Binding a Vibrio tetratricopeptide repeat protein

The target is a tetratricopeptide repeat protein from Vibrio, or possibly one domain of it. Its site is mostly helical, with both nonpolar and polar surface.

Target sequence: YRYDDKSPVAADSGLGGLYDVRGDHGVAQALIRKGLDIDPRNVNALVSLGYSYYMEKEYSKAAHFTQAALSIKPSDERAINNLGLIALAKDQPRQALSIFSRHMTEPEALNNVGYFLILQGKPDEAIPYLQQAIDKNPAYYELANKNLERALAIVRERQDTSKVFLQ

Starting minibinder, 73 residues: MSKEAKEAEALLALIESGAYTYEEHPEVFGPIVTRLAKLFLASEGDSLEDRLRIFAAGFKVIEIRQDAETRIR

Predicted structure:
Amino acid sequence: YRYDDKSPVAADSGLGGLYDVRGDHGVAQALIRKGLDIDPRNVNALVSLGYSYYMEKEYSKAAHFTQAALSIKPSDERAINNLGLIALAKDQPRQALSIFSRHMTEPEALNNVGYFLILQGKPDEAIPYLQQAIDKNPAYYELANKNLERALAIVRERQDTSKVFLQ
Amino acid sequence: MSKEAKEAEALLALIESGAYTYEEHPEVFGPIVTRLAKLFLASEGDSLEDRLRIFAAGFKVIEIRQDAETRIR
Repeated sequence: YRYDDKSPVAADSGLGGLYDVRGDHGVAQALIRKGLDIDPRNVNALVSLGYSYYMEKEYSKAAHFTQAALSIKPSDERAINNLGLIALAKDQPRQALSIFSRHMTEPEALNNVGYFLILQGKPDEAIPYLQQAIDKNPAYYELANKNLERALAIVRERQDTSKVFLQ
Repeated sequence: MSKEAKEAEALLALIESGAYTYEEHPEVFGPIVTRLAKLFLASEGDSLEDRLRIFAAGFKVIEIRQDAETRIR
């Protein structure tokens, strides 16, 4: 097996230009698009393309392809999760909660909202969702508790850094 | 099977073996996706079946990477 392609600037006219600008995410997007020319109803490809647009913060395109995947397979968990992520990126956490709830329990959906809010740099907003996930789960919810501790640690670190900086 | 399709399936098999998880070796996924894209481009004259094999391998590696990036922890 080989991992030794040491040319970050590819000479190929089509795909090479893309990853000079976008790195390997642009290359992935180009591959998915060419594959959709062959199999335009491939659910996994539509979901993957939608996620690629989400990573570029092109949320309208992300939603378009993610919803196209859901029109073919309404129960596709990757597509549902990505649609929830798009809603969170658009500052719509209640909509994201509703979307996640399509294929998981309410405590699980609350934990998902909280976890991804942490990843989006919003740990203070995540805390009430994570607390609700813990409170509403019938048993000890290990993931939600770990995520709550993570969110609290980030908030405390920001407060300590702000205190030091203002000194 | 074409040379391009054989290499694409070997790259997929490497990732599916678990030897290089995204969590431990995120750095290998970019070059592998890039290589799979180059193999797909190089396969333009190959049979549709071989081109679909390369495409399926590329999709699976991209799916594995994206799944790891969105995994709840």

Every structure and binding outcome here is a computational prediction, not a measurement. Each mutant is made from, and compared with, the incumbent, the best design so far. Changes are always in the binder, and the residues they contact belong to the target.

1. On helix 3, F59 rests on target I32, G35 and A45, and I62 on A28 and I32. How would you characterise binding after F59W and I62S? Result: Predicted binding is impaired. No reliable pose emerges. Tryptophan may crowd this patch, or serine may cover it poorly.

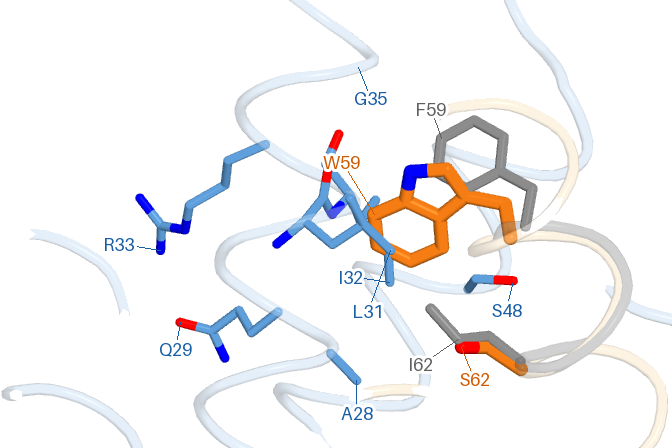
F59W and I62S laid onto the earlier pose near target A28, I32 and G35, with old side chains gray, new ones orange and target residues blue. Each close-up shows one of several predicted models, with close polar atoms joined by dashes; the description keeps to bonds found in a majority of the models.

2. F40 on helix 2 grazes target K34, while R65 on helix 3 forms a salt bridge with D24. What would you expect from F40V and R65K? Result: Expect much stronger binding; this becomes the incumbent. V40 brushes L31 and K34, K65 keeps the bridge, and binder R71 loses its backbone hydrogen bond to Y115. These contacts do not explain the gain.

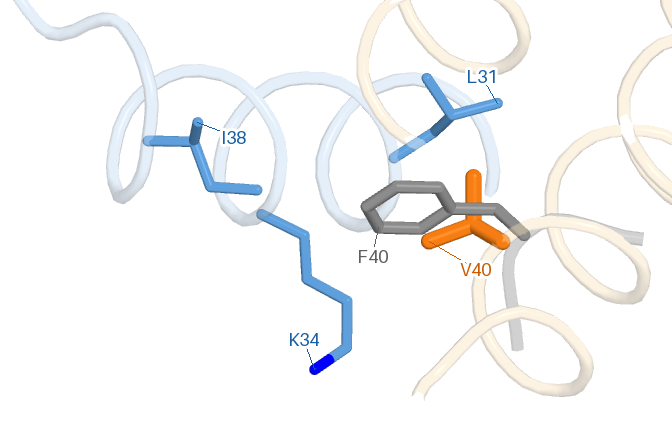
F40V beside target L31, K34 and I38.

3. K38 on helix 2 hydrogen-bonds to target G14's backbone; on helix 3, G58 skims L31 and I62 meets A28, L31 and I32. After K38L, G58M and I62T, does binding fall, rise or hold? Result: It is predicted to fall sharply. No dependable pose forms, perhaps because methionine needs more room or threonine is too polar here.

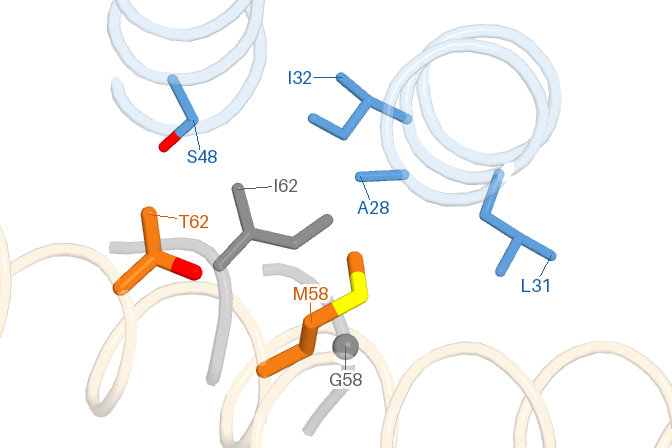
I62T and G58M near target A28, L31 and I32.

4. K65 pairs with target D24. In the tail, I72 lies against Y115, I118 and R150, its backbone bonded to Y115. Do K65R and I72Q push affinity up or down? Result: Up, as modelled, and both carry forward. R65 keeps the bridge, and binder R71 regains its bond. Q72 touches Y115 and L143 and hydrogen-bonds to N111, N112 and N147. Its amide plausibly suits these asparagines, though neither change is tested alone.

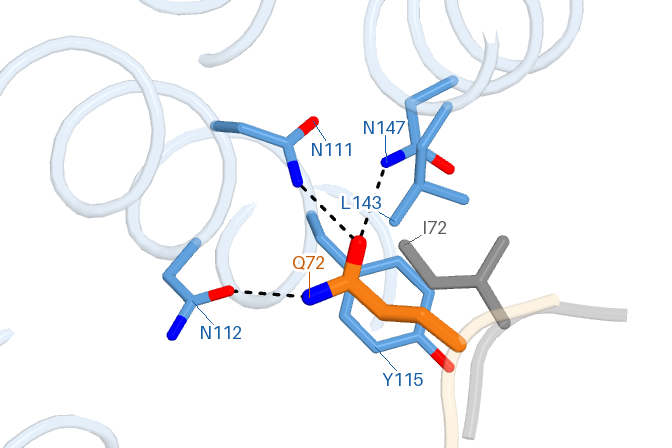
I72Q among target N111, N112 and N147, with the old binder laid onto the new pose.

5. On helix 2, K38 contacts target D12 and V40 contacts L31; loop residue E44 has no lasting partner. How would you characterise K38E, V40L and E44W? Result: Predicted binding is greatly impaired. The binder shifts, W44 reaches K6 and P8, and E38 and L40 make no stable contact. The new packing apparently cannot offset the losses.

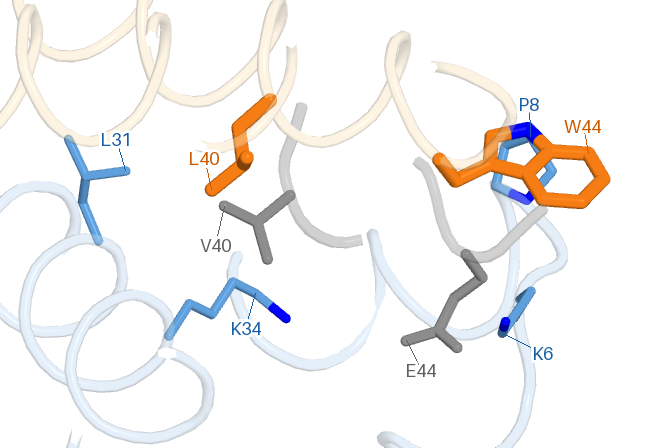
V40L and E44W with target K6, P8 and L31.

6. A37 on helix 2 skims target V27 and L31. Q66 on helix 3 hydrogen-bonds to S48 and R78 and touches Y51. What would you expect from A37I and Q66L? Result: Expect much weaker binding. In a different pose, I37 meets L15, L18, Y19 and R22, while L66 retains only Y51. Leucine cannot replace glutamine's hydrogen bonds, which probably contributes.

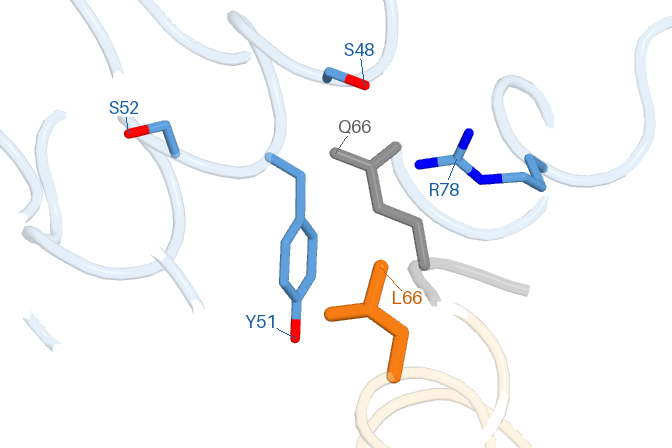
Q66L beside target S48, Y51 and R78.

7. G30 on helix 2 grazes target D24, and E69 on helix 3 hydrogen-bonds to Y51. After G30A and E69L, does binding fall, rise or hold? Result: Computed binding falls steeply. The pose shifts, A30 has no regular partner, and L69 only brushes Y51, L85 and F116. Losing the bond to tyrosine may be part of the cost.

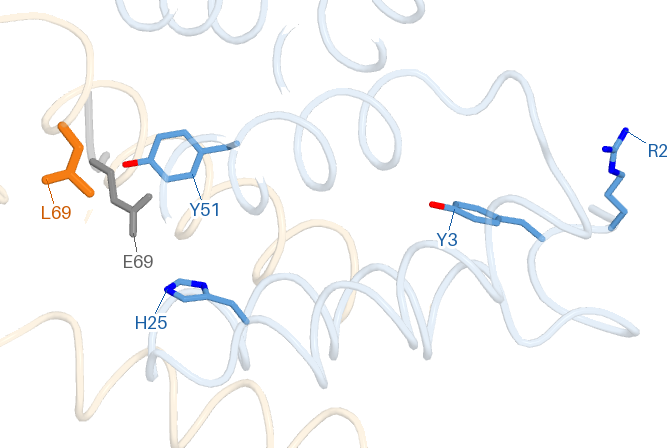
E69L with target H25 and Y51.

8. R35 on helix 2 has no consistent target contact, and terminal R73 lightly touches L143 and K146. Do R35M and R73N push affinity up or down? Result: Far down, by prediction. The mutant cannot be placed reliably, and the sparse original contacts do not explain why.

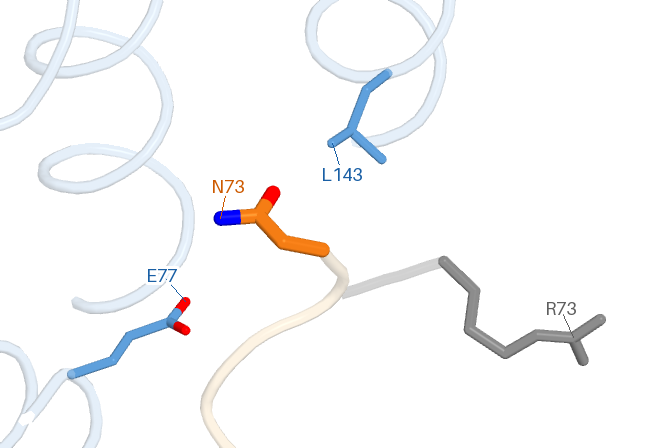
R73N laid onto the earlier pose near target E77 and L143.

9. V40 touches target L31, its neighbour L41 lacks a stable partner, and F59 covers I32, G35, N42 and A45. How would you characterise V40F, L41D and F59L? Result: Predicted binding is improved, giving a new incumbent. In a shifted pose, F40 spans L31, K34, G35 and I38, D41 forms a salt bridge with K34, and L59 meets N44 and A45. Closer engagement of helix 2 may help, but no single change can take the credit.

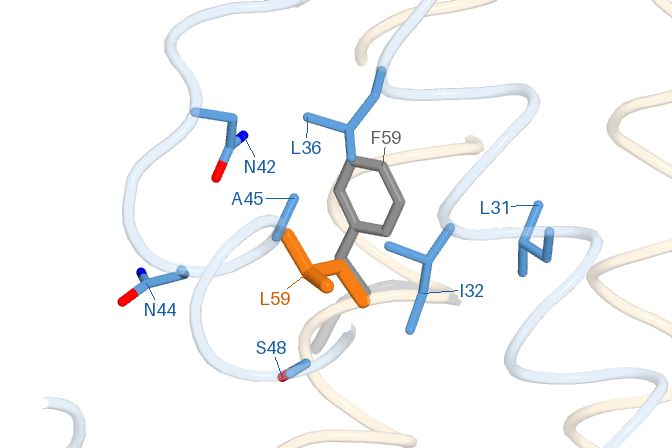
F59L near target I32, N44 and A45.

10. On helix 3, L48 leans on target I38, and F55 covers L31, I32, G35, D39 and A45. What would you expect from L48E and F55L? Result: Expect far weaker binding. No trustworthy pose appears. A charge beside nonpolar I38 and loss of the broad ring could both hurt.

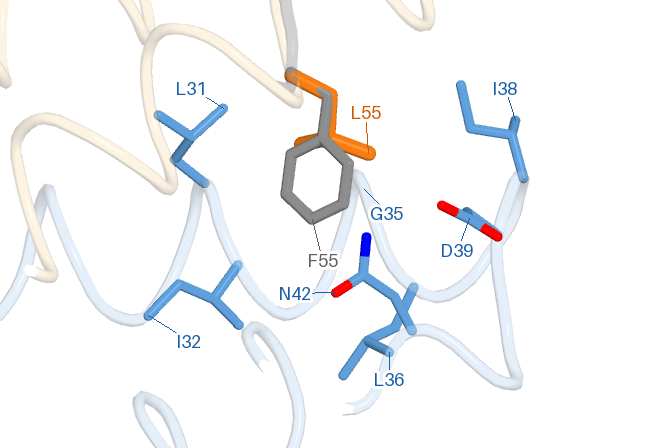
F55L laid onto the earlier pose near target L31, I32 and G35.

11. R51 on helix 3 skims target I38, and R73 skims L143 and K146. After R51L and R73Y, does binding fall, rise or hold? Result: Modelled binding falls greatly. L51 lacks a lasting contact, Y73 reaches H103 and M104, and binder F40 leaves G35 and I38. The accompanying shift in pose may sacrifice useful helix 2 packing.

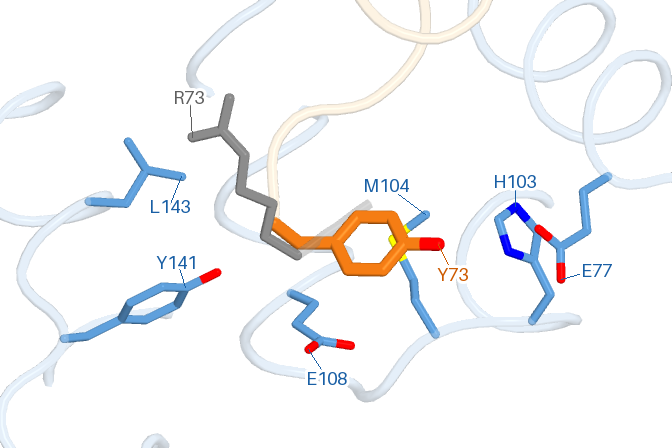
R73Y near target H103 and M104, with the old binder laid onto the new pose.

12. F40 and F55 both lie along the target helix bearing L31 and G35. Do F40W and F55H push affinity up or down? Result: Down, as computed. W40 loses G35, while H55 hydrogen-bonds to L31's backbone but gives up I32, D39 and A45. The bond seemingly fails to repay the lost packing.

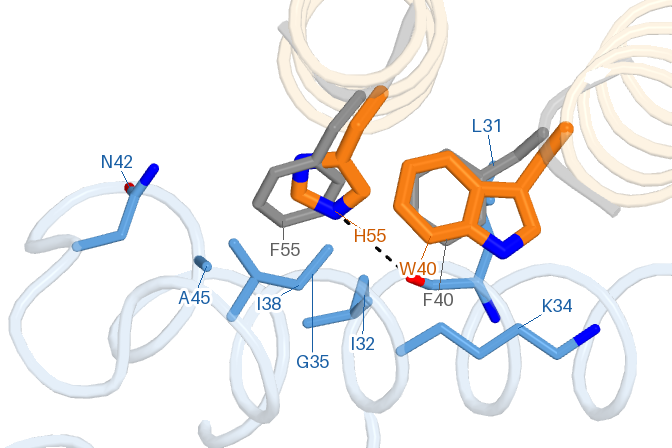
F55H and F40W along target L31, G35 and I38.

13. I62 sits against target A28 and I32, and E69 hydrogen-bonds to Y51. How would you characterise I62Y and E69M? Result: Predicted binding is impaired. Y62 bonds to H25 and touches A28, S48, Y51 and S52, while M69 meets M55. The Y51 bond disappears, as does binder Q66's bond to the S48 backbone, and these losses may outweigh the gains.

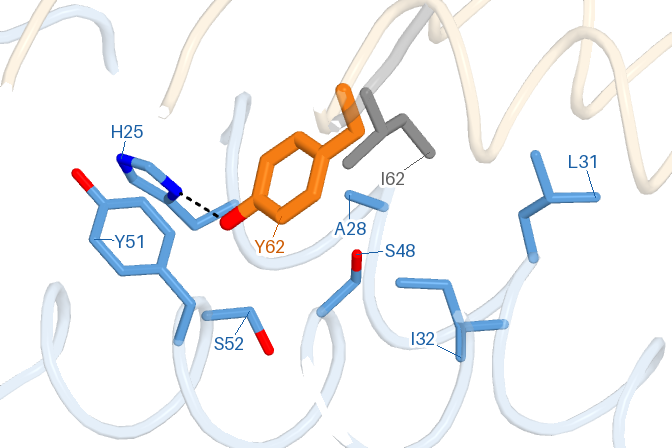
I62Y among target H25, A28, S48 and Y51.

14. F55 spreads around target G35, and E63 on helix 3 rests against R78. What would you expect from F55I and E63D? Result: Expect weaker binding. D63 gains a salt bridge with R78, but I55 reaches only L31, K34 and G35, and binder A37 and F40 leave L31. Reduced packing probably dominates.

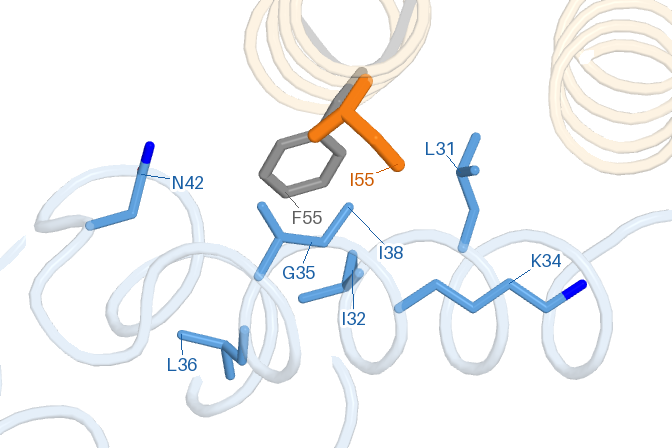
F55I beside target L31, K34 and G35.

15. F55 and I62 share target I32, while E63 touches R78. After F55K, I62L and E63D, does binding fall, rise or hold? Result: It is predicted to fall a long way. No credible pose results. Lysine's charge on a largely nonpolar patch is a plausible cause, though not isolated.

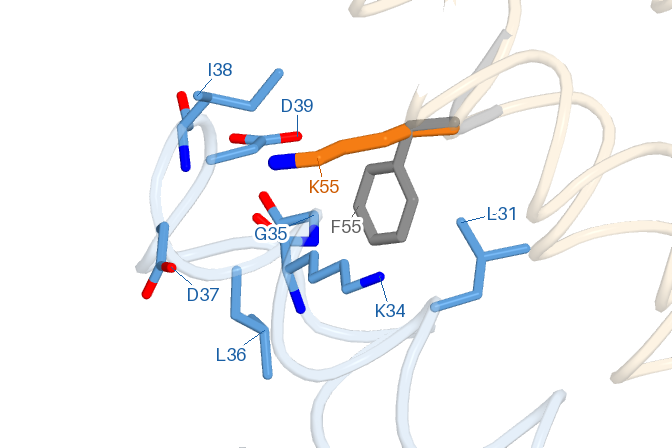
F55K laid onto the earlier pose near target L31, G35 and D39.

16. Loop residue Y22 brushes target K6, and R73 brushes L143 and K146. Do Y22N and R73F push affinity up or down? Result: Down, in the prediction. N22 has no persistent contact, and F73 settles on N112. Binder Q72 loses its bonds to N111 and N112, and binder T70 its backbone bond to Y115, suggesting that the ring disrupts the tail.

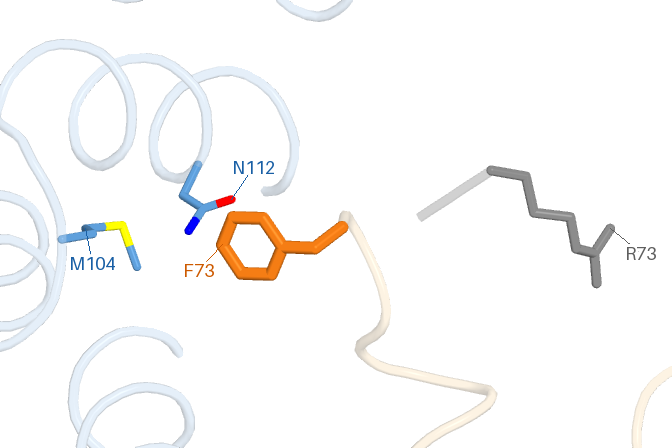
R73F near target M104 and N112, with the old binder laid onto the new pose.

17. F40 and F55 cover target L31 and G35, and L59 touches N44 and A45. How would you characterise F40N, F55W and L59A? Result: Predicted binding is severely impaired. The binder docks differently, with N40 on L15, W55 on A11 and L15, and A59 on Y3. Reshaping so much of its nonpolar face likely destroys the earlier fit.

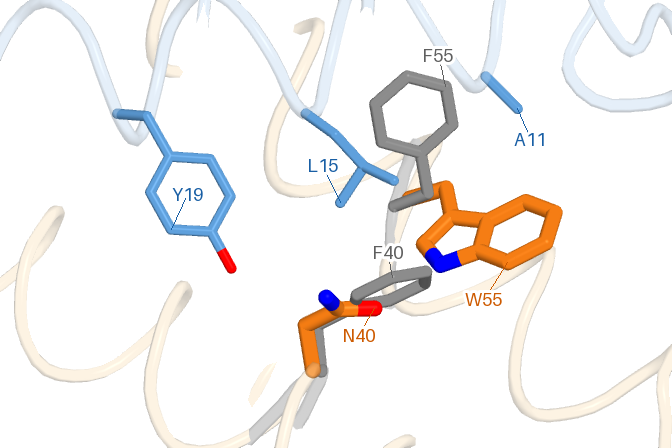
F55W and F40N near target A11, L15 and Y19, with the old binder laid onto the new pose.

The best design overall is mutant 9, predicted to bind far better than the start, with a confidently modelled interface. Positions 40 and 65 return to their starting residues, leaving L41D, F59L and I72Q as the net changes.

Final sequence: MSKEAKEAEALLALIESGAYTYEEHPEVFGPIVTRLAKLFDASEGDSLEDRLRIFAAGLKVIEIRQDAETRQR

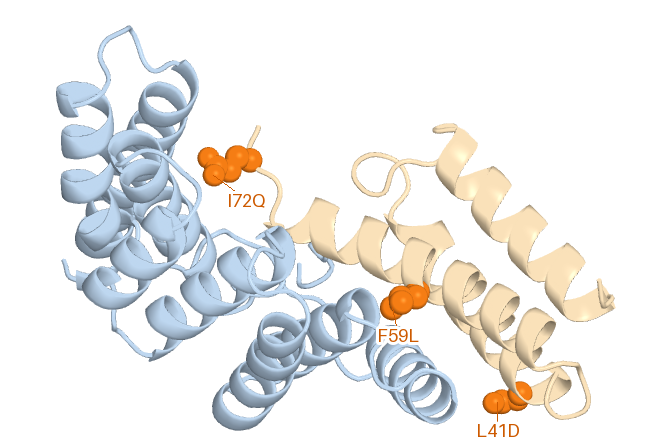
The final complex, with the target pale blue, the binder pale orange and side chains that differ from the start as orange spheres.

The predictions favor a nonpolar binder face over the target stretch from A28 to A45: phenylalanine at 55, leucines at 48, 52 and 59, and isoleucine at 62. Target G35 has no side chain, which probably leaves room for flat rings. Binder F40 packs broadly when accompanied by D41 and L59, although valine there also features in an improved mutant.

Around this face, the predictions favor matched polar partners. Binder D41, R65 and D67 pair with the opposite charges of target K34, D24 and R78. Binder Q66 hydrogen-bonds to S48 and R78, E69 to Y51, Q72 to the asparagine cluster, and the tail backbone to Y115.

Mutants that replace F55, I62 or R73, or put nonpolar side chains at 66 or 69, all have weaker predicted binding. Those changes always come with others, so their individual costs are uncertain, but the pattern argues against trading established packing and hydrogen bonds for new contacts elsewhere.